Biochemist: What is the target, and where does the binder sit?

Structural biologist: It is a DUF5666 domain-containing protein from Acetobacteraceae, possibly just one domain of it. The site is mostly strands, where arginines and polar residues mix with small hydrophobic ones. The structures are models, so every effect on binding is a prediction, not a measurement.

Biochemist: The binder is an antibody Fv, and these are the sequences.

Target: MNRRDNLALLPILAGLAATPAMAQRRGPHGGLLAGSAGHEVELVAETTNVRIYLIDHGRVAAPRAGDTARLAIQEGQANRTVNLAASGDAFVAALDTPIVAGARVVVSGRMPDGHTVQGRFVMP

Starting design: VH: EVQLQESGPGLVQPSQSLSITCTVSGFPLASYVIHWVRQSPGKGLEWLGVIIVMDFTNYNAAFISRLSISKDNSKSQVFFKMNSLQTNDTAIYFCVREDNSDFDLEYWGQGTLVTVSA VL: DVLMTQTPLSLPVSLGDQASISCRSSQTVSLNPGNSFLEWYLQKPGQSPKLLIYKASNRASGVPDRFSGSGSGTDFTLKISRVEAADLGVYYCFQSQHNPYTFGGGTKLEIK

Predicted starting complex, target first:
Amino acid sequence: MNRRDNLALLPILAGLAATPAMAQRRGPHGGLLAGSAGHEVELVAETTNVRIYLIDHGRVAAPRAGDTARLAIQEGQANRTVNLAASGDAFVAALDTPIVAGARVVVSGRMPDGHTVQGRFVMP
Amino acid sequence: EVQLQESGPGLVQPSQSLSITCTVSGFPLASYVIHWVRQSPGKGLEWLGVIIVMDFTNYNAAFISRLSISKDNSKSQVFFKMNSLQTNDTAIYFCVREDNSDFDLEYWGQGTLVTVSA
Amino acid sequence: DVLMTQTPLSLPVSLGDQASISCRSSQTVSLNPGNSFLEWYLQKPGQSPKLLIYKASNRASGVPDRFSGSGSGTDFTLKISRVEAADLGVYYCFQSQHNPYTFGGGTKLEIK
């Protein structure tokens, strides 16, 4: 009668249904966070501009003056690349058009210590 | 030593497809971005497209309907395919490695001549 | 597409001369005055292009200091302070700010 005591099947089913929580990590500025251990990037995309923060062992690292970063954006058949320039504690650029939801984005940049850093994102 | 080498068919008839293989050495292909550029007497140097880290591609819009770039990181090979060739597609085709830091076109293959002729 | 216009198309020089090559783009290729996505390449006869200058003014590794790049926005210049035989060939400017990336038509540096 008491099949509720065997609800292990329900937690398993609920756990499998919860796998969509593969949502990308968030950084200290509320953007998307990606990268390898110790060298990460945070992407903050707004309607008319975009910023990239370098994260070095969990801390924001200001880019070197004169360094650039790049977004490669794939929106179905519409592909584009956006160059960003160091400004303060981030790389920044204007966007001619907003990055649409579902776009696949690759960020490439250089840490202030010279290491390259890359991150892959799917825009929410 | 960084090297890129293109291997293509040489001669192609109009309306046929072009396939070129770029074989790379001296670096791990999975960690680098590879561009394709061609050079013709009529149009000079033209950027065709790129395959980026994690296999995303970005193409020159003029070629997007007939161009496909792919790679096999384990073989250190990048594959270029262009459909529906015409005589004005006659050119030297280059594969080019991008610098990871400043994104310039730092290392060029020697190029392969493709002639499109009936 | 961003049109890259180089002048002159041909630049005859004597060895030891100074040389100056202009590149003008139909749109700005700079994010701001200090960040231009403009490169210079040299193609010697029978060879692939070789990077000389990136971000308008930075010399690539191994490029002699007699090469200098300058400019911003839409107007860029490559200068060679003392031409050597090894410098002969075709110079191309290239922009990577706007898709599609585009090359200039080339400037042939040749002996008078």
């Amino acid at each position: 009668m008491n099949r509720r005591d065997n609800l292990a099947l329900l937690p398993i089913l609920a756990g499998l249904a919860a796998t969509p929580a593969m949502a990308q990590r968030r950084g200290p500025h509320g953007g998307l966070l990606a990268g390898s251990a110790g060298h990460e990037v945070e992407l903050v995309a707004e309607t008319t501009n975009v910023r990239i923060y370098l994260i070095d062992h969990g801390r924001v690292a200001a880019p070197r003056a004169g360094d650039t970063a790049r977004l490669a954006i794939q929106e179905g058949q519409a592909n584009r690349t956006v160059n960003l320039a160091a400004s303060g504690d981030a790389f920044v650029a204007a966007l001619d058009t907003p990055i649409v939801a579902g776009a696949r984005v690759v960020v490439s940049g250089r840490m202030p210590d010279g290491h390259t850093v890359q991150g892959r994102f799917v825009m929410p | 030593e960084v090297q890129l080498q293109e291997s293509g068919p040489g001669l192609v008839q109009p309306s046929q497809s072009l396939s070129i293989t770029c074989t790379v050495s001296g670096f791990p292909l999975a960690s680098y971005v590879i561009h394709w550029v061609r050079q013709s007497p009529g149009k000079g140097l033209e950027w065709l497209g790129v395959i980026i880290v994690m296999d995303f591609t970005n193409y020159n819009a003029a070629f997007i309907s007939r161009l496909s770039i792919s790679k096999d990181n384990s073989k250190s090979q990048v594959f270029f395919k262009m459909n529906s060739l015409q005589t004005n597609d006659t050119a030297i085709y280059f594969c080019v490695r991008e610098d990871n830091s400043d994104f310039d076109l730092e290392y060029w293959g020697q190029g392969t001549l493709v002639t499109v002729s009936a | 597409d961003v049109l890259m216009t180089q002048t002159p198309l041909s630049l005859p020089v004597s060895l030891g001369d100074q040389a100056s090559i202009s590149c003008r783009s139909s749109q700005t290729v700079s994010l701001n005055p200090g960040n231009s996505f403009l490169e210079w390449y040299l193609q010697k006869p029978g060879q692939s292009p070789k990077l000389l200058i990136y971000k308008a003014s930075n010399r690539a590794s191994g490029v002699p200091d007699r090469f200098s790049g300058s400019g911003s926005g839409t107007d860029f210049t490559l200068k060679i302070s003392r031409v050597e035989a090894a410098d002969l060939g075709v110079y191309y400017c290239f922009q990577s700010q706007h898709n599609p990336y585009t090359f200039g038509g080339g400037t042939k540096l040749e002996i008078k």

Numbering runs sequentially along each chain. H: and L: mark the heavy and light chains, and target residues have no prefix. What does H:p.Val33Leu/H:p.Val53Leu do?

Structural biologist: This variant is predicted to bind worse than the start. H:Val33 in CDR-H1 only grazes Arg70, while H:Val53 in CDR-H2 brushes Val106 and Gln118. The leucines yield no reliable pose, so contacts cannot explain the loss or assign it to either change.

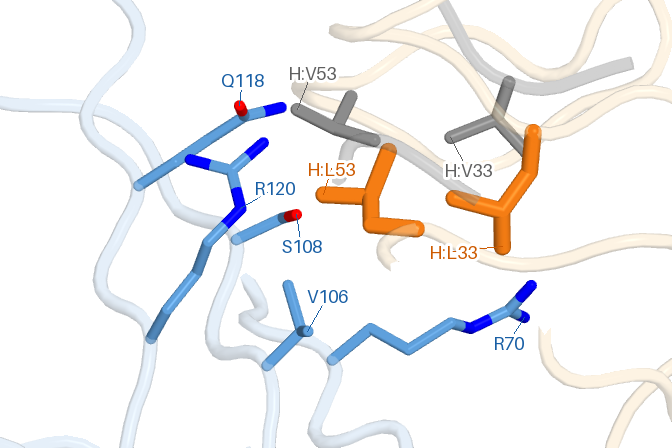
H:p.Val33Leu/H:p.Val53Leu near Arg70, Val106 and Gln118, with old side chains gray, new ones orange and target residues blue. The close-ups each come from a single predicted structure, whose polar contacts are dashed; the description keeps to bonds found in a majority of the models.

Biochemist: What about L:p.Leu31Trp, in CDR-L1?

Structural biologist: Computed binding goes down sharply. L:Leu31 rests against Asn83, Leu84 and Ala85, and with tryptophan the complex cannot be modeled confidently. A broad, rigid ring may not fit where leucine does.

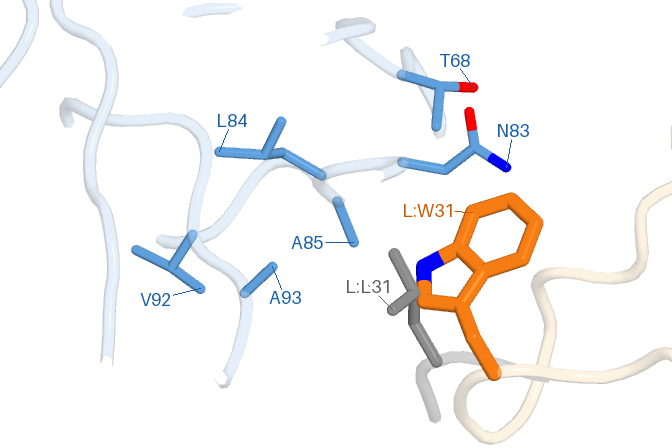
L:p.Leu31Trp beside Asn83, Leu84 and Ala85.

Biochemist: And H:p.Phe56Arg, in CDR-H2?

Structural biologist: Predicted affinity is far lower. H:Phe56 lies against Arg104 and Val106, and no dependable pose emerges with arginine. Presumably, replacing a hydrophobic ring with a positive charge suits neither neighbor.

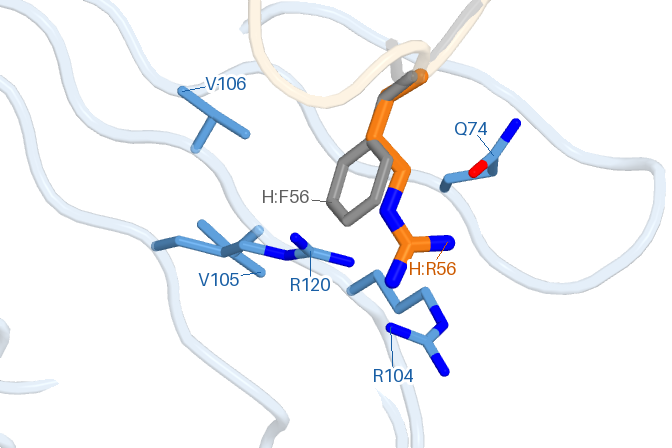
H:p.Phe56Arg laid onto the earlier design's pose, near Arg104 and Val106.

Biochemist: How does H:p.Phe56Tyr fare?

Structural biologist: It underperforms in silico, again without a trustworthy pose. Tyrosine adds only a hydroxyl to the ring that meets Arg104 and Val106, so the spot may be short of space or of a partner for a polar group. The starting design remains the best so far.

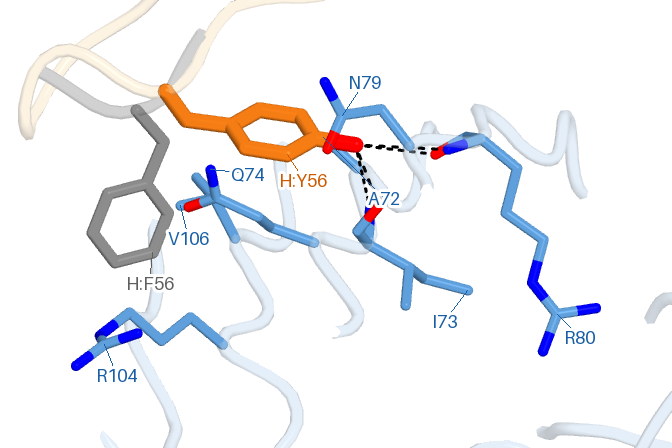
H:p.Phe56Tyr amid Ala72, Gln74, Arg104 and Val106.

Biochemist: What happens with H:p.Tyr59Arg/L:p.Pro33Asp/L:p.Asn99Thr?

Structural biologist: The variant is predicted to bind far better and becomes the best design so far. None of the old residues makes a steady target contact. Now L:Asp33 in CDR-L1 packs against Ala85, H:Arg59 in CDR-H2 grazes Gln77, and L:Thr99 in CDR-L3 just reaches Thr81.

The pose also shifts. L:Asn35 leaves Ala85 and hydrogen-bonds to the backbone of Gly66, while L:Ser96 gains hydrogen bonds to Arg70. Removing proline might let CDR-L1 settle differently, but no single change can take the credit.

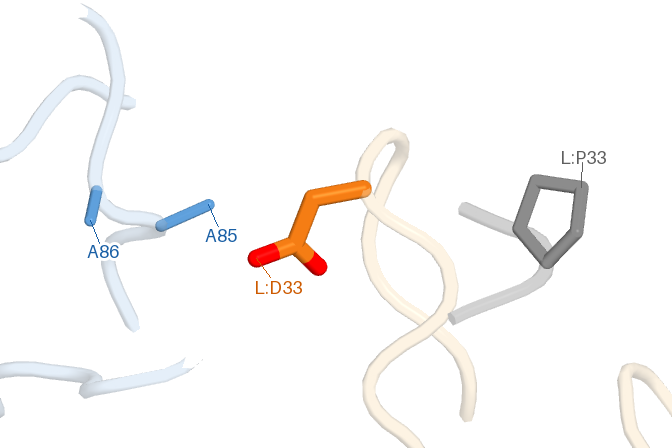
L:p.Pro33Asp near Ala85 and Ala86, with the old binder laid onto the new pose.

Biochemist: On that background, what does H:p.Val53Tyr/L:p.Gln97Glu do?

Structural biologist: Computed binding goes up, and both changes carry forward. In the shifted pose H:Val53 packs against Val106 and Arg120, and tyrosine keeps these while reaching Arg104. Aromatic rings generally sit well against arginine, which could help here. In CDR-L3, L:Glu97 preserves the glutamine's hydrogen bond to Asn83. Elsewhere, the H:Asn100 backbone bonds to Ser108, and H:Met54 loses touch with Val106. The individual effects of the two changes remain unknown.

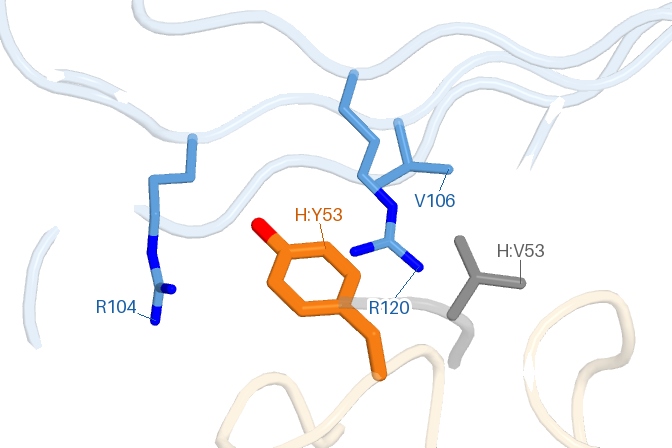
H:p.Val53Tyr among Arg104, Val106 and Arg120, with the old binder laid onto the new pose.

Biochemist: What about H:p.Ser101Asp, in CDR-H3?

Structural biologist: It is predicted to weaken binding. H:Ser101 leans on Arg110 and hydrogen-bonds to Thr116. Aspartate does both and adds a salt bridge to Arg110, while Arg120 trades its contact with H:Tyr53 for one with H:Phe56. These contacts do not readily explain the loss. One possibility is that the neighboring H:Asp102, Arg110's partner in the starting design, makes another negative charge costly.

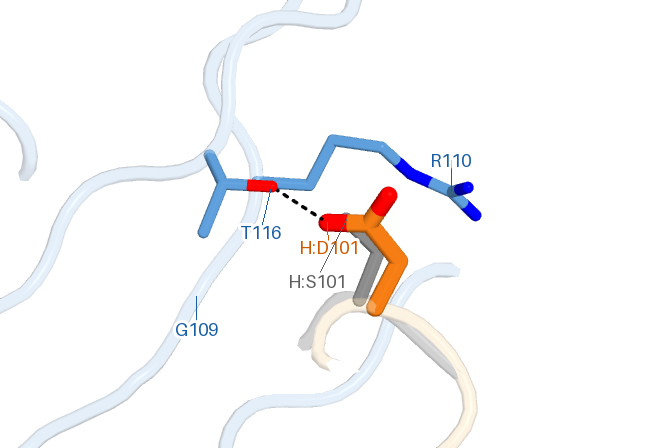
H:p.Ser101Asp beside Arg110 and Thr116.

Biochemist: How does L:p.Leu31Phe compare?

Structural biologist: Much lower affinity is predicted than for the best design so far. Leucine's fit against Asn83, Leu84 and Ala85 gives way to an uncertain pose. Together with the tryptophan result, this suggests that shape matters here and hydrophobicity alone is not enough.

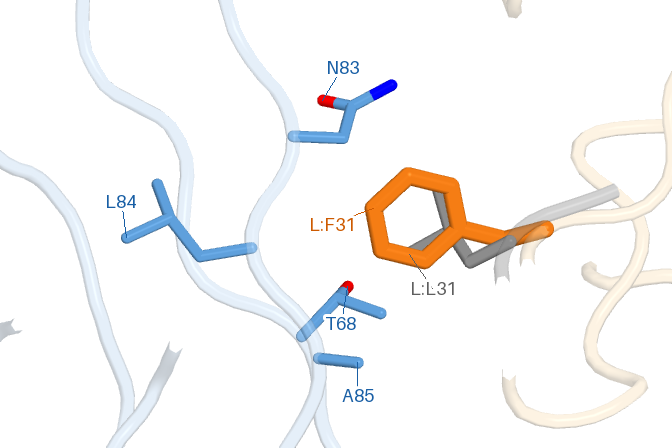
L:p.Leu31Phe near Asn83, Leu84 and Ala85.

Biochemist: And L:p.Asp33Tyr?

Structural biologist: That variant underperforms by a wide margin in silico. L:Asp33 sits against Ala85, whereas tyrosine reaches Ser87 and Val92, and the pose moves. H:Tyr53 exchanges Arg120 for Ser108 and H:Phe103 picks up Thr68, but H:Ile52 loses Val106 and H:Asn100 loses a hydrogen bond to Gln118. Accommodating the ring seems to disturb the heavy chain's fit.

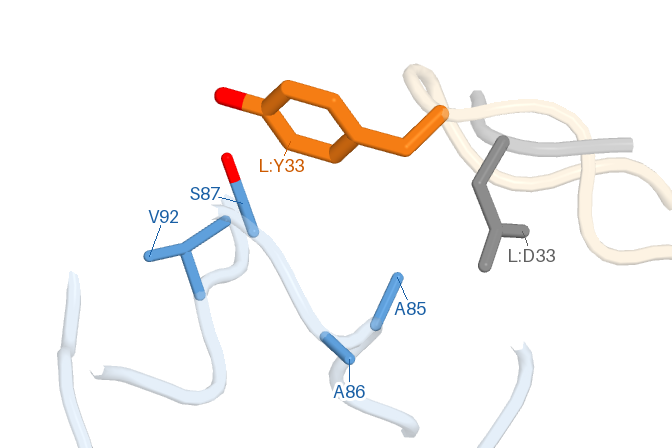
L:p.Asp33Tyr with Ala85, Ser87 and Val92.

Biochemist: What comes of H:p.Ser31Thr/L:p.Leu31Lys/L:p.Tyr54Phe?

Structural biologist: Computed binding drops steeply. H:Thr31 in CDR-H1 keeps the serine's backbone hydrogen bond to Gln118, and the framework position L:54 has no steady target contact with either ring. L:Lys31 still packs against Asn83 and Ala85, and bonds to the Asn83 backbone, but gives up Leu84.

L:Asn35 and L:Lys55 gain contacts with Gly66, while H:Asn100 loses its bonds to Ser108 and Gln118, and L:Ser96 its backbone bond to Arg70. Replacing the leucine is a plausible cause, given the earlier variants there, but this one does not isolate it.

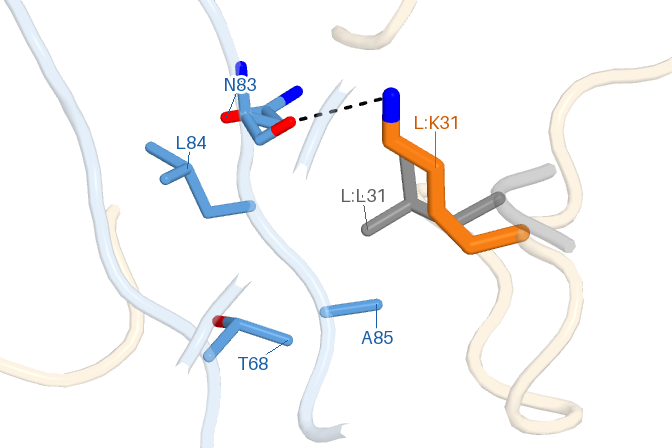
L:p.Leu31Lys with Asn83, Leu84 and Ala85.

Biochemist: What is the effect of H:p.Met54Glu, in CDR-H2?

Structural biologist: It outperforms the best design so far in silico and replaces it. By this stage H:Met54 has no steady target contact, and glutamate only skims Arg104. Around it, new hydrogen bonds join H:Tyr53 to Arg104, H:Ser101 to Arg110, and the H:Thr57 backbone to Gln74 instead of Asn79. The backbone bonds from H:Ser31 to Gln118 and from H:Asn100 to Ser108 disappear. A negative charge near this arginine-rich face may help even without a direct salt bridge.

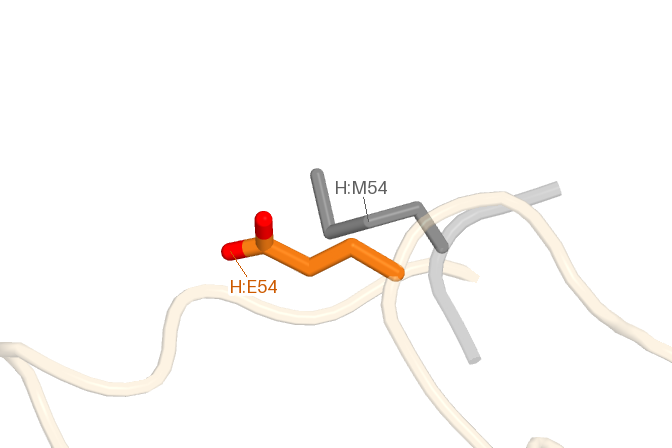
H:p.Met54Glu, with no target residue close enough to be drawn.

Biochemist: How about H:p.Ile52Leu/H:p.Tyr53Phe/L:p.Asp33Ser?

Structural biologist: Predicted affinity is lower. H:Ile52 in CDR-H2 packs against Val106, while leucine merely grazes Ala72. H:Phe53 keeps Val106 and exchanges Arg120 for Gln118, but has no hydroxyl to bond to Arg104. L:Ser33 hardly reaches Ala85, and H:Asp55 also loses its backbone bond to Arg104.

H:Glu54 gains a salt bridge to Arg120 and H:Ser31 recovers its bond to Gln118, apparently without compensating. Each change gives up something, so the loss cannot be pinned on one.

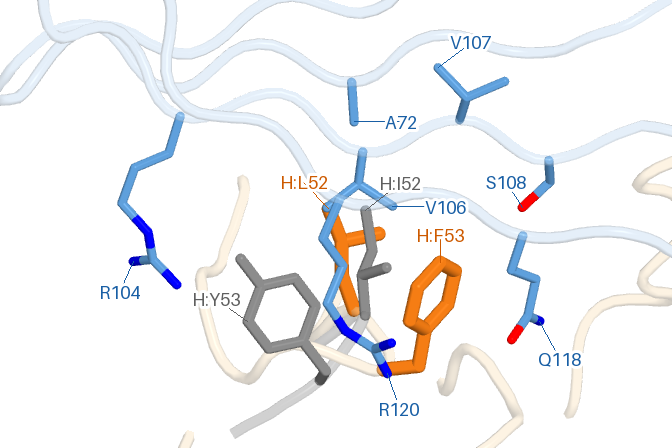
H:p.Tyr53Phe and H:p.Ile52Leu near Ala72, Arg104, Val106, Gln118 and Arg120.

Biochemist: What does H:p.Phe56Ser do?

Structural biologist: The variant is predicted to bind far worse. H:Phe56 now nestles among Ala72, Ile73, Gln74, Arg104, Val105 and Val106, and serine keeps only Gln74. H:Ile52 gains Ala72 and H:Thr57 regains its bond to Asn79, but H:Tyr53 loses its bond to Arg104 and L:Leu31 slips off Leu84. Alongside the arginine and tyrosine results, this points to a pocket that wants a large, wholly nonpolar side chain.

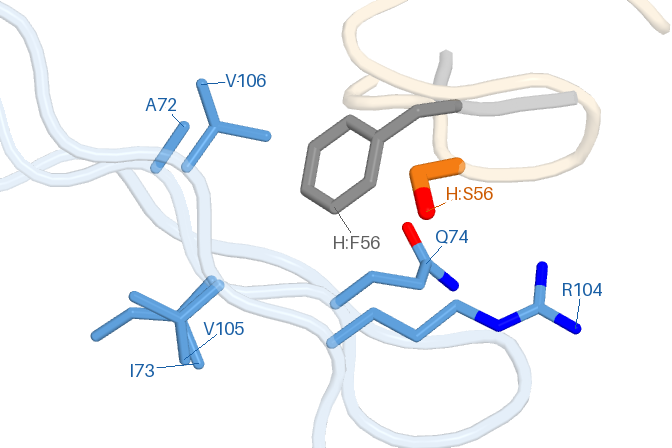
H:p.Phe56Ser among Ala72, Ile73, Gln74, Arg104, Val105 and Val106.

Biochemist: And H:p.Asn58Tyr, in the same loop?

Structural biologist: Computed binding is essentially unchanged, so the asparagine stays. It packs against Asn79 and hydrogen-bonds to Thr81, whereas tyrosine trades that bond for packing across Ala72, Asn79 and Thr81. L:Thr99 now bonds to Thr81, H:Asp55 forms a salt bridge with Arg120, and H:Tyr53 switches its hydrogen bond from Arg104 to Gln118. The gains and losses appear to cancel.

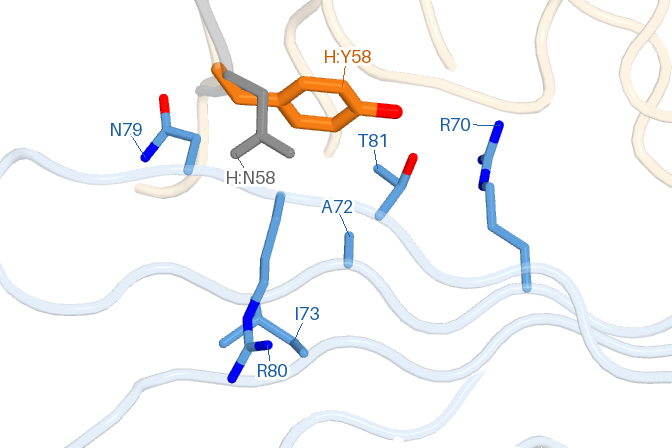
H:p.Asn58Tyr with Ala72, Asn79 and Thr81.

Biochemist: What about H:p.Asp55Glu?

Structural biologist: Predicted affinity falls. H:Asp55 hydrogen-bonds to Arg104 through its backbone, while glutamate makes no lasting target contact. H:Tyr53 also loses its bond to Arg104, H:Phe56 loses Ile73, and H:Thr57 loses Gln74. In return, H:Ser31 bonds to Gln118, H:Tyr53 bonds to Ser108, and H:Ile52 meets Ala72. Since the charge is the same, the shorter aspartate may be helping to hold CDR-H2 in shape.

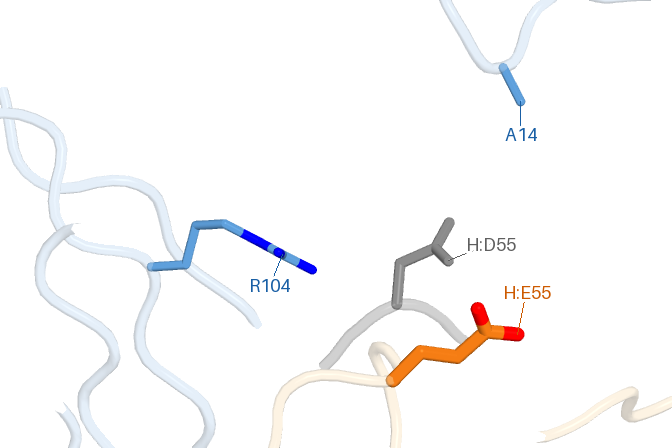
H:p.Asp55Glu with Arg104 and Ala14.

Biochemist: How does H:p.Phe103Asp/L:p.Phe37Asn fare?

Structural biologist: It is predicted to weaken binding greatly. H:Phe103 in CDR-H3 covers Ala69, Arg70 and Ser108, and L:Phe37 in CDR-L1 lies against Thr68 and Asn83. With small polar replacements, no convincing pose remains. Lost aromatic packing is the likely reason, though the two changes cannot be separated.

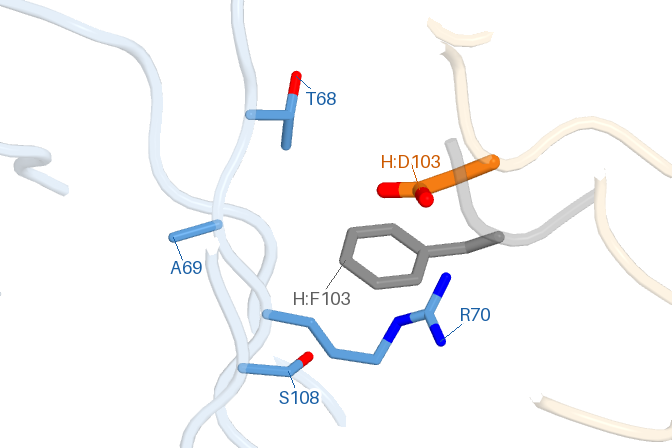
H:p.Phe103Asp near Ala69, Arg70 and Ser108.

Biochemist: Which design is best overall?

Structural biologist: The one carrying H:p.Val53Tyr/H:p.Met54Glu/H:p.Tyr59Arg/L:p.Pro33Asp/L:p.Gln97Glu/L:p.Asn99Thr. It is predicted to bind far better than the start, and its interface is modeled with confidence.

Final design: VH: EVQLQESGPGLVQPSQSLSITCTVSGFPLASYVIHWVRQSPGKGLEWLGVIIYEDFTNRNAAFISRLSISKDNSKSQVFFKMNSLQTNDTAIYFCVREDNSDFDLEYWGQGTLVTVSA VL: DVLMTQTPLSLPVSLGDQASISCRSSQTVSLNDGNSFLEWYLQKPGQSPKLLIYKASNRASGVPDRFSGSGSGTDFTLKISRVEAADLGVYYCFQSEHTPYTFGGGTKLEIK

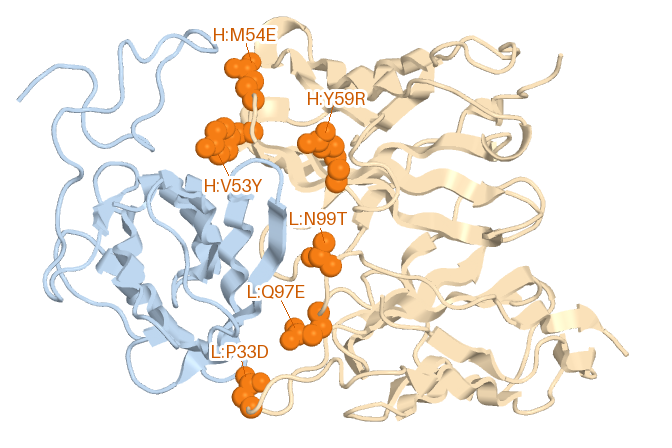
The whole final complex, with the target pale blue, the binder pale orange and side chains that differ from the start as orange spheres.

Biochemist: So what does this target want from a binder?

Structural biologist: The predictions most clearly favor phenylalanine at H:56, between Ala72, Arg104 and Val106, and leucine at L:31, against Asn83, Leu84 and Ala85. They also support keeping H:Phe103 and L:Phe37, and H:Ile52 and H:Tyr53 over Val106, although that evidence comes from combined changes.

Around this packing, the favored design meets the target's arginines with acidic and polar groups. H:Glu98 pairs with Arg70, H:Asp102 and H:Ser101 engage Arg110, and H:Glu54 and H:Asp55 lie by Arg104. On the light chain, L:Ser96 and L:Glu97 hydrogen-bond to Asn83, L:Lys55 to Thr68 and L:Asn35 to Gly66, while the compact L:Asp33 rests on Ala85. H:58 accepts either asparagine or tyrosine.

The predictions argue against aromatic rings at L:31, tyrosine at L:33, polar or charged groups at H:56, and a longer acid at H:55. Negative charge also needs the right location: it raises computed binding at H:54 but lowers it at H:101, even with a new salt bridge.